Substitutions in a nanobody against an ABC transporter ATP-binding protein

The target is the ATP-binding protein of an ABC transporter from Erysipelothrix, or possibly one domain of it. The site spans helices, a short stretch of strand and several loops, and mixes nonpolar side chains with polar and charged ones.

Target sequence: MIKTESLTKTYGTLNALENCAITIQKGAMTAILGENGSGKSTLLNLIGRLSHPSSGKTYLNDNDIQTFKAINFAKHVSILKQRNHHNLNLSVYDLVSYGRYPHNPRQLTEEDHQIVRTCLQDMECWDFKDQSIQTLSGGQLQRVYIAMVLAQDTEVILLDEPLNNLDLKHAHEFMQCMNHFVSHRNKTIVMILHDVNMVYRYCDAVVCLKDGECIAHGAVDSTLTQPILKQLYDLDFTIFTHNTIKQCCVETRNYEL

Starting nanobody: QVQLQESGGGLVQPGGSLRLSCAASGFTVEDALVSWVRQAPGEGREWVSFIYPFKGKTYYADSVKGRFTIARDNVKNTLYLLMDSLKSDDTAVYYCAKEPDYTLQLDDLYWGQGTQVTVSS

The predicted pose of the binder on its target:
């Protein structure tokens, strides 16, 4: 369980996140929604300890995350940010093996190598494990980075816009894979998403950010209502239910479609 | 406190050689993922090479493979970049860098001040 208390991040006079107090349930898939500049990446980076808060606290299972030694925190929380385009000449195997570093920083054991193999097989990357990551398609590279995160084997996985640059099929396959990790591997997953309908279909909970403030958070169906969507996006939405799953569409008429 | 100080840059003719040094303090070079990164004028930062902790497996960008060698001296706590067959395209500020705090974010690094390498005739 992740809990924030008065979590605040400023950059000079800019309040990137202000007095954020949320609870992220263990074993759930939680989406972070909001327009660009609303504080989504700021919140994710604070929870992942990639940045230090200006004030407030974050707790992981009632322990202040700032009290963890860095190597120990890396055994509990992993983060995959938007892909970085490095000119790295790493094999797929070597990149995924790096995920084991927090567990055995001196030398990987045979158990570590078996974990790497299993992660590569689970992500359908074993057949090209010896290829350079420079030669991979965007979809293959995404699966390899997920395999590295899985090899890190943390209870919490943080994902920054993981659907960017995925076509419709691969985006749905990715979300189904993440649901599998939540339901069958007892993972807690927090991800920044842009598509509200992906949140309705795949997520258990949502955190709604506007202008650096959390305006609502909780279970998707009770939180992501027409008034909240209006507040987030300044658009009118129709919400309907098809086979027990909610969906929304823009209510058309700013131009009265 | 992590500190990294590069030296050994300079002006060299095409085909020449240089050895860059990075003196490290506040951490043990053998225990860390340490790397060389370069930035040419008007360009973004380009990863050049890194060395894996302990056993010291090395990795190189395709643009420098076969010409550059990364090495470390664990007694002096120093990282090196041995640069051979230099080309005008190798002109850049060269930085050594350290991965922070087991984040596994290969682009969130502690940086040195950099040393200028200029390859021109």
């Amino acid at each position: 369980m992740i809990k924030t208390e008065s979590l605040t991040k400023t950059y000079g006079t800019l309040n990137a996140l202000e007095n954020c107090a949320i609870t992220i349930q263990k074993g759930a898939m939680t989406a972070i929604l909001g327009e660009n500049g609303s504080g989504k990446s700021t919140l994710l980076n604070l929870i992942g300890r990639l940045s230090h808060p200006s004030s407030g606290k974050t707790y992981l299972n009632d322990n202040d995350i700032q009290t963890f030694k860095a190597i120990n925190f890396a055994k509990h929380v992993s983060i995959l940010k938007q892909r970085n385009h490095h000119n790295l000449n790493l094999s797929v195997y070597d990149l995924v093996s790096y995920g084991r570093y927090p567990h055995n920083p001196r030398q990987l054991t045979e158990e570590d190598h078996q974990i790497v193999r299993t992660c590569l097989q689970d992500m359908e990357c074993w057949d090209f494990k010896d290829q350079s990551i420079q030669t991979l398609s965007g979809g293959q590279l995404q699966r390899v980075y997920i395999a590295m995160v899985l090899a890190q084997d943390t209870e919490v996985i943080l994902l920054d816009e993981p659907l960017n640059n995925l076509d419709l099929k691969h985006a749905h396959e990715f979300m189904q894979c993440m649901n599998h990790f939540v339901s069958h591997r007892n993972k807690t997953i927090v991800m920044i998403l842009h598509d509200v309908n992906m949140v309705y279909r795949y997520c258990d909970a949502v955190v709604c950010l506007k202008d650096g403030e959390c305006i609502a958070h909780g279970a998707v169906d009770s939180t992501l209502t027409q008034p909240i969507l209006k507040q987030l996006y300044d658009l009118d939405f129709t919400i309907f239910t098809h086979n027990t799953i909610k969906q929304c569409c823009v209510e058309t008429r700013n131009y009265e479609l | 406190q992590v500190q990294l100080q590069e030296s050994g840059g300079g002006l060299v003719q095409p085909g020449g050689s240089l050895r860059l040094s990075c003196a490290a303090s506040g951490f043990t070079v053998e225990d860390a993922l340490v790397s060389w990164v370069r930035q040419a004028p008007g360009e973004g930062r380009e990863w050049v090479s890194f060395i894996y902790p302990f056993k010291g497996k090395t990795y190189y960008a395709d643009s420098v493979k076969g010409r550059f060698t990364i090495a470390r001296d664990n007694v002096k706590n120093t990282l090196y970049l041995l640069m051979d067959s230099l080309k005008s395209d190798d002109t850049a500020v060269y930085y050594c860098a350290k991965e922070p705090d087991y984040t596994l974010q290969l682009d969130d690094l502690y940086w040195g001040q950099g040393t200028q390498v200029t390859v021109s005739s």

Residues are numbered sequentially along each chain, not by an antibody scheme. All structures and outcomes here come from computation, and none was measured in the laboratory.

1. How does Y102N, in the binder's CDR3, compare with the starting design? It ranks worse. Tyr102 rests against the target's Ala70, Ile71 and Tyr101, a patch suited to a broad aromatic ring. The smaller, polar asparagine probably cannot cover it, though the mutant cannot be placed reliably enough to tell. The starting design remains the current lead.

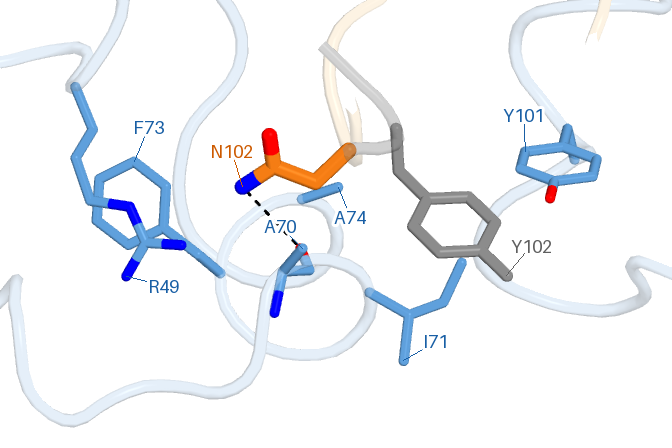
Y102N near target Ala70, Ile71 and Tyr101, with the old side chain in gray, the new one in orange and target residues in blue. Each close-up shows one of several predicted models, with close polar atoms joined by dashes; the text counts only contacts that most of the models share.

2. What does D108H do, further along CDR3? The mutant ranks better and becomes the current lead. Asp108 has no lasting partner, whereas histidine lies against the target's Leu50 and Lys81, so the ring seems to supply packing that a short carboxylate cannot. The binder's Gln105 also gains a hydrogen bond to the backbone of target Lys81, while binder Lys55 and Leu106 lose contact with target Gln107 and Tyr98, respectively.

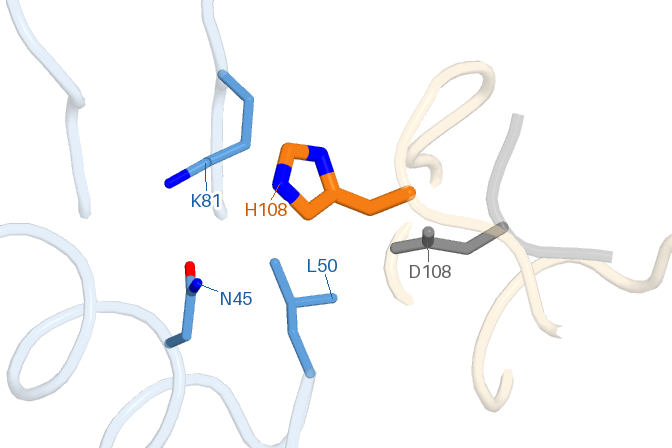
D108H beside the target's Asn45, Leu50 and Lys81.

3. What follows from L33K + L106V, in CDR1 and CDR3? This pair ranks far worse and is dropped. In the current lead, Leu33 sits against target Tyr98, while Leu106 only grazes target Arg83 and Tyr145. The mutant has no dependable modelled arrangement. Placing a charge at the nonpolar contact with Tyr98 is a plausible cause, but its effect cannot be separated from that of the shorter valine.

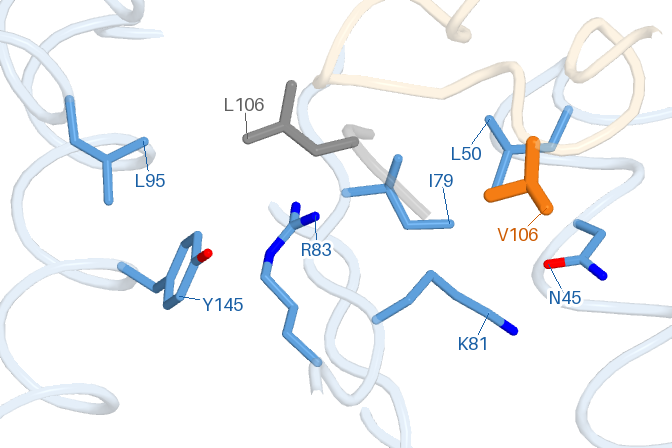
L106V, laid onto the earlier design's pose, with target residues including Lys81, Arg83 and Tyr145.

4. How does K55T + Q105N, in CDR2 and CDR3, fare? It ranks worse, leaving the current lead in place. Lys55 touches target Arg106, but threonine finds no regular partner. Gln105 lies along the target's Leu50, Ile79, Leu80 and Lys81, and hydrogen-bonds to Arg83 and to the backbone of Ile79 and Lys81. Asparagine, one carbon shorter, keeps only the packing against Lys81. Lost reach at either position could explain the result, despite a new salt bridge from binder Asp31 to target Arg106.

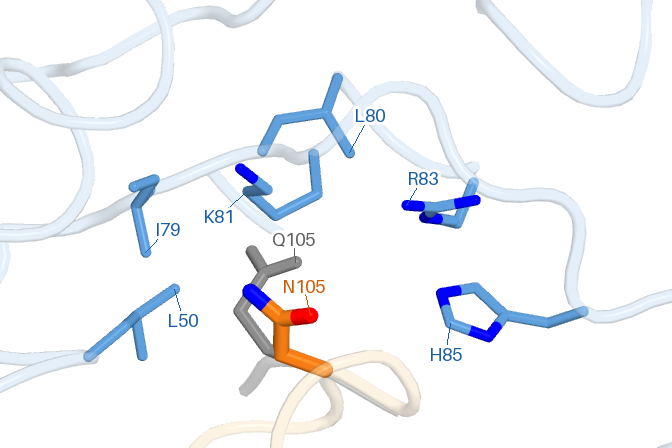
Q105N with the target's Leu50, Ile79, Leu80, Lys81 and Arg83.

5. Where does the CDR3 substitution L104F rank? It ranks better, and joins His108 in the current lead. Leu104 contacts target Tyr98 and makes a backbone hydrogen bond to target Arg83. Phenylalanine gives up that bond but settles among the target's Leu88, Leu95, Tyr98, Tyr145 and Met148. These form a hydrophobic pocket that the larger ring probably fills more completely.

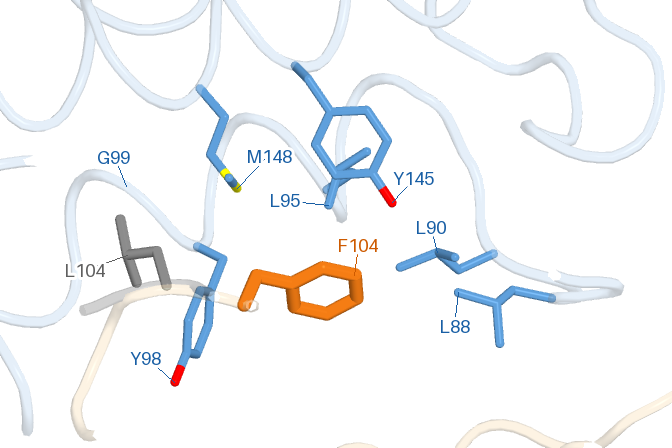
L104F among target Leu88, Leu95, Tyr98, Tyr145 and Met148.

6. What happens with the adjacent CDR3 substitutions Q105N + L106I? The design ranks worse, and neither is kept. Asn105 again fails to bond to the backbone of target Ile79 and Lys81, and it leaves target Leu50. Leu106 touches the target's His86 and Leu88, whereas isoleucine, branched nearer the backbone, meets only His86. Both changes thin the interface, so either may contribute.

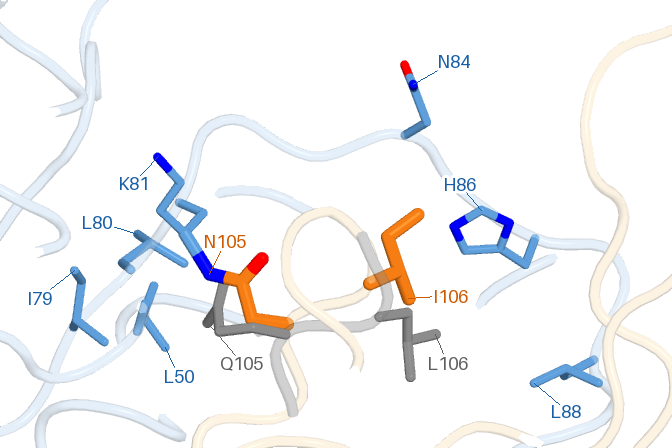
Q105N + L106I with target Leu50, Ile79, Lys81, His86 and Leu88.

7. What comes of P100I + Q105N, also in CDR3? The ranking is about level, so the current lead stands. Proline and isoleucine both touch target Leu50, and Asn105 loses the same hydrogen bonds to the target backbone. Binder Glu99 gains packing against target Tyr98. Since the other mutants containing Q105N rank worse, Ile100 may be offsetting a cost, but neither substitution is tested alone.

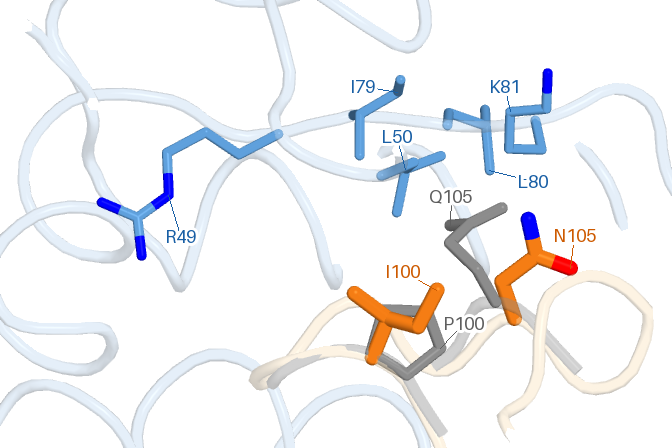
P100I + Q105N near the target's Arg49, Leu50, Ile79 and Lys81.

8. How does H108Y affect the design? It ranks worse, and histidine stays. His108 fits against target Leu50 and Lys81, but tyrosine holds no consistent contact. Elsewhere in CDR3, Thr103 parts from target Leu50 and Glu99 loses its hydrogen bond to target Tyr98. With aspartate also lacking a partner here, the position seems to suit a compact ring, and tyrosine may be too long.

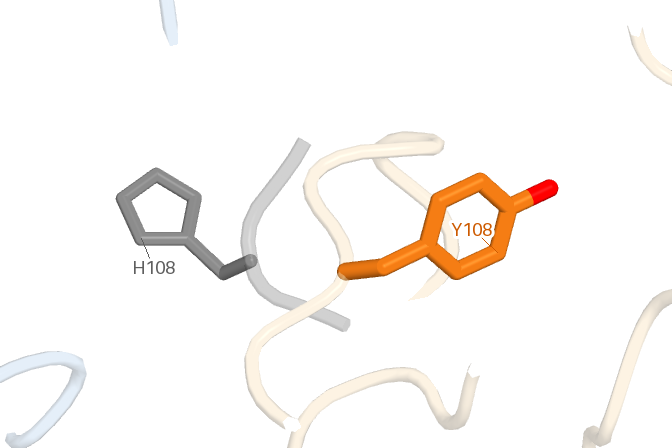
H108Y, with the old binder laid onto the new pose and no target residue near enough to draw.

9. What is the effect of K57Y in CDR2? The mutant ranks far worse and is set aside. Lys57 forms a salt bridge with target Asp94. Tyrosine can hydrogen-bond to that aspartate and also touches target Leu90 and Tyr98, but it offers no positive charge. The binder shifts, and its Leu33, Trp47 and Phe50 come away from target Tyr98, Leu88 and Leu90, respectively. The charge pair probably helps hold this whole face in position.

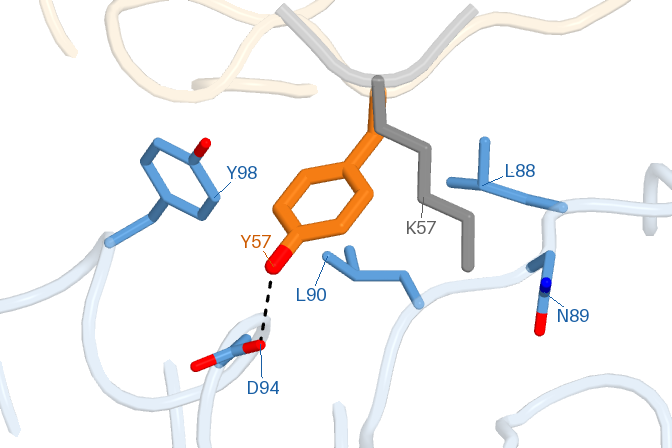
K57Y near target Leu90, Asp94 and Tyr98, with the old binder laid onto the new pose.

10. What does Y52F, also in CDR2, bring? It ranks worse, so tyrosine is retained. Both rings lie against the target's Tyr98 and Tyr101, but only Tyr52 hydrogen-bonds to the backbone of target Asp94. The bond from binder Glu99 to target Tyr98 also disappears, as does the contact of binder Phe104 with target Tyr145. This suggests that the hydroxyl both anchors the ring and steadies the surrounding interface.

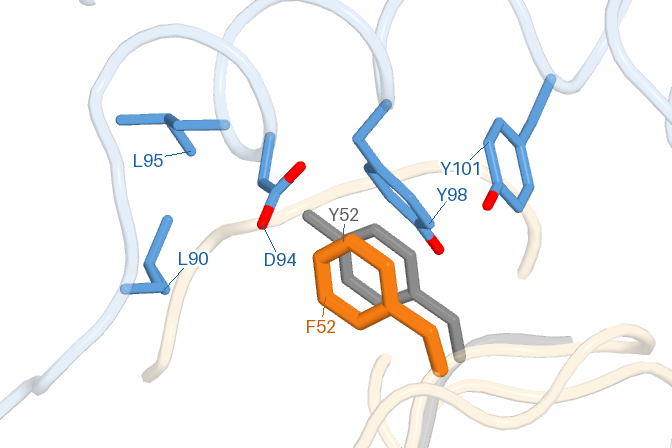
Y52F with the target's Asp94, Tyr98 and Tyr101.

11. How does Y52M compare at the same position? This too ranks worse than the current lead and is not kept. Methionine still reaches target Tyr98, but lacks both the contact with target Tyr101 and the bond to the backbone of target Asp94. Together with the phenylalanine result, this implies that nonpolar bulk does not replace a ring bearing a hydrogen-bond donor.

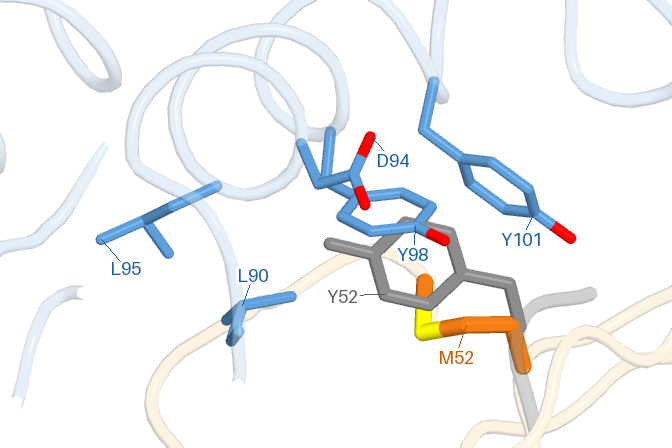
Y52M beside target Asp94, Leu95, Tyr98 and Tyr101.

12. Where does L33I, in CDR1, leave the design? It ranks worse, and Leu33 remains. Leucine meets target Tyr98, whereas isoleucine meets target Tyr101. Binder Tyr59 picks up contact with Tyr98, but binder Pro53 loses it, and Tyr52 loses its bond to the target backbone. Since the two side chains are the same size, the position of the branch is the likely reason.

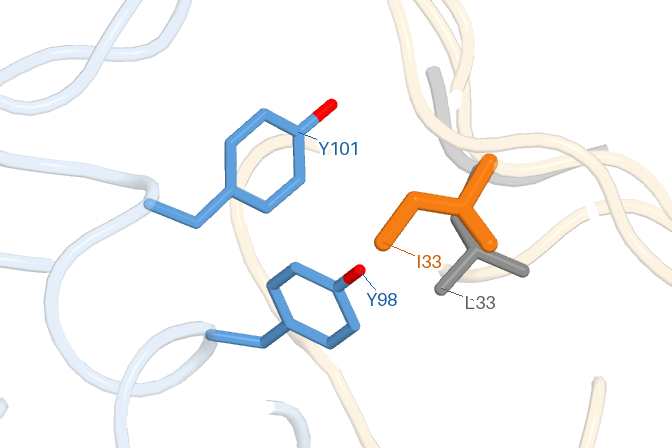
L33I next to the target's Tyr98 and Tyr101.

13. What results from T103V in CDR3? The design ranks far worse, and the current lead is unchanged. Threonine and valine are similar in shape and both touch target Leu50 and Ile79, so the local contacts do not explain so large a drop. Further away, binder Tyr52 and Asp62 lose their hydrogen bonds to target Asp94 and Asn89, respectively. The threonine hydroxyl might support the shape of the loop, but that is conjecture.

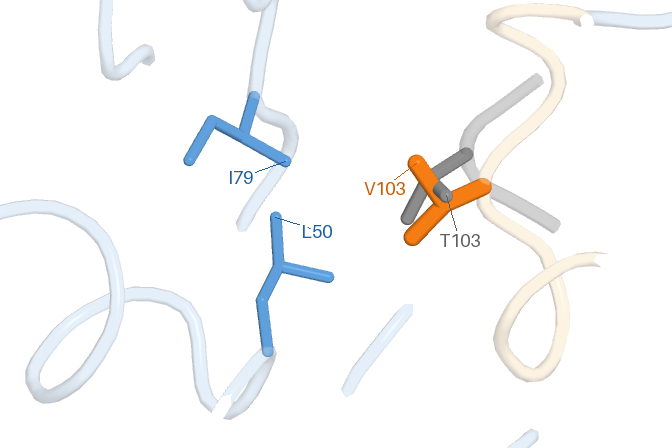
T103V with target Leu50 and Ile79.

14. How does the CDR3 pair P100I + D101G perform? It ranks better and becomes the current lead. Ile100 keeps proline's contact with target Leu50, while Gly101 gives up aspartate's contact with target Ala70. Binder Glu99 and Leu106 gain packing against target Tyr98 and His85, respectively, although Gln105 leaves target Leu50. Removing a rigid proline and adding a flexible glycine may let the loop settle more comfortably, but neither substitution can be credited alone.

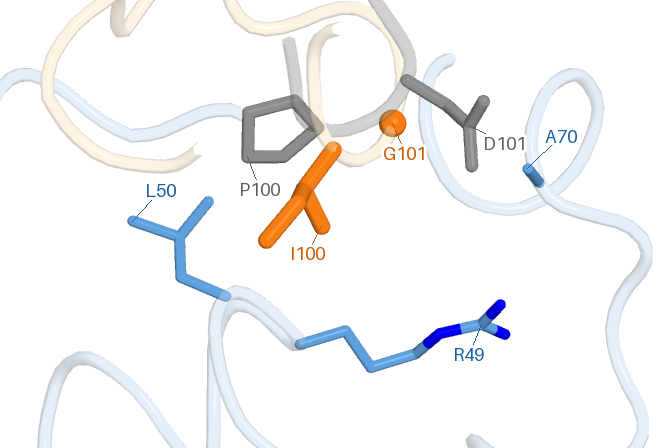
P100I + D101G near the target's Arg49, Leu50 and Ala70.

The best design of the series carries P100I + D101G + L104F + D108H. It ranks far better than the start, and its interface is predicted with confidence.

Its sequence: QVQLQESGGGLVQPGGSLRLSCAASGFTVEDALVSWVRQAPGEGREWVSFIYPFKGKTYYADSVKGRFTIARDNVKNTLYLLMDSLKSDDTAVYYCAKEIGYTFQLDHLYWGQGTQVTVSS

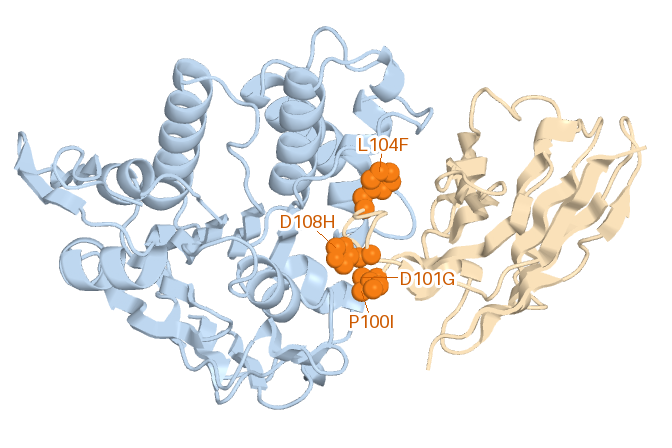
The whole final complex, with the target in pale blue, the binder in pale orange and side chains that differ from the start as orange spheres.

Against this target, the predictions favor a CDR3 with phenylalanine at 104 for the hydrophobic pocket, tyrosine at 102 over target Ala70 and Ile71, and a compact histidine at 108 beside target Leu50 and Lys81. They also favor Thr103, the pairing of Ile100 with Gly101, and probably Gln105, which is long enough to bond to the target backbone. In the binder's other loops, they favor Leu33 against target Tyr98, the hydroxyl of Tyr52 at the backbone of target Asp94, and the positive charge of Lys57 opposite that aspartate's side chain.

The changes to avoid, by these predictions, are those that remove that charge or the hydroxyls at binder positions 52 and 103, put a small polar residue at 102, or enlarge the ring at 108. Even close matches in size, such as isoleucine at 33 and valine at 103, are disfavored.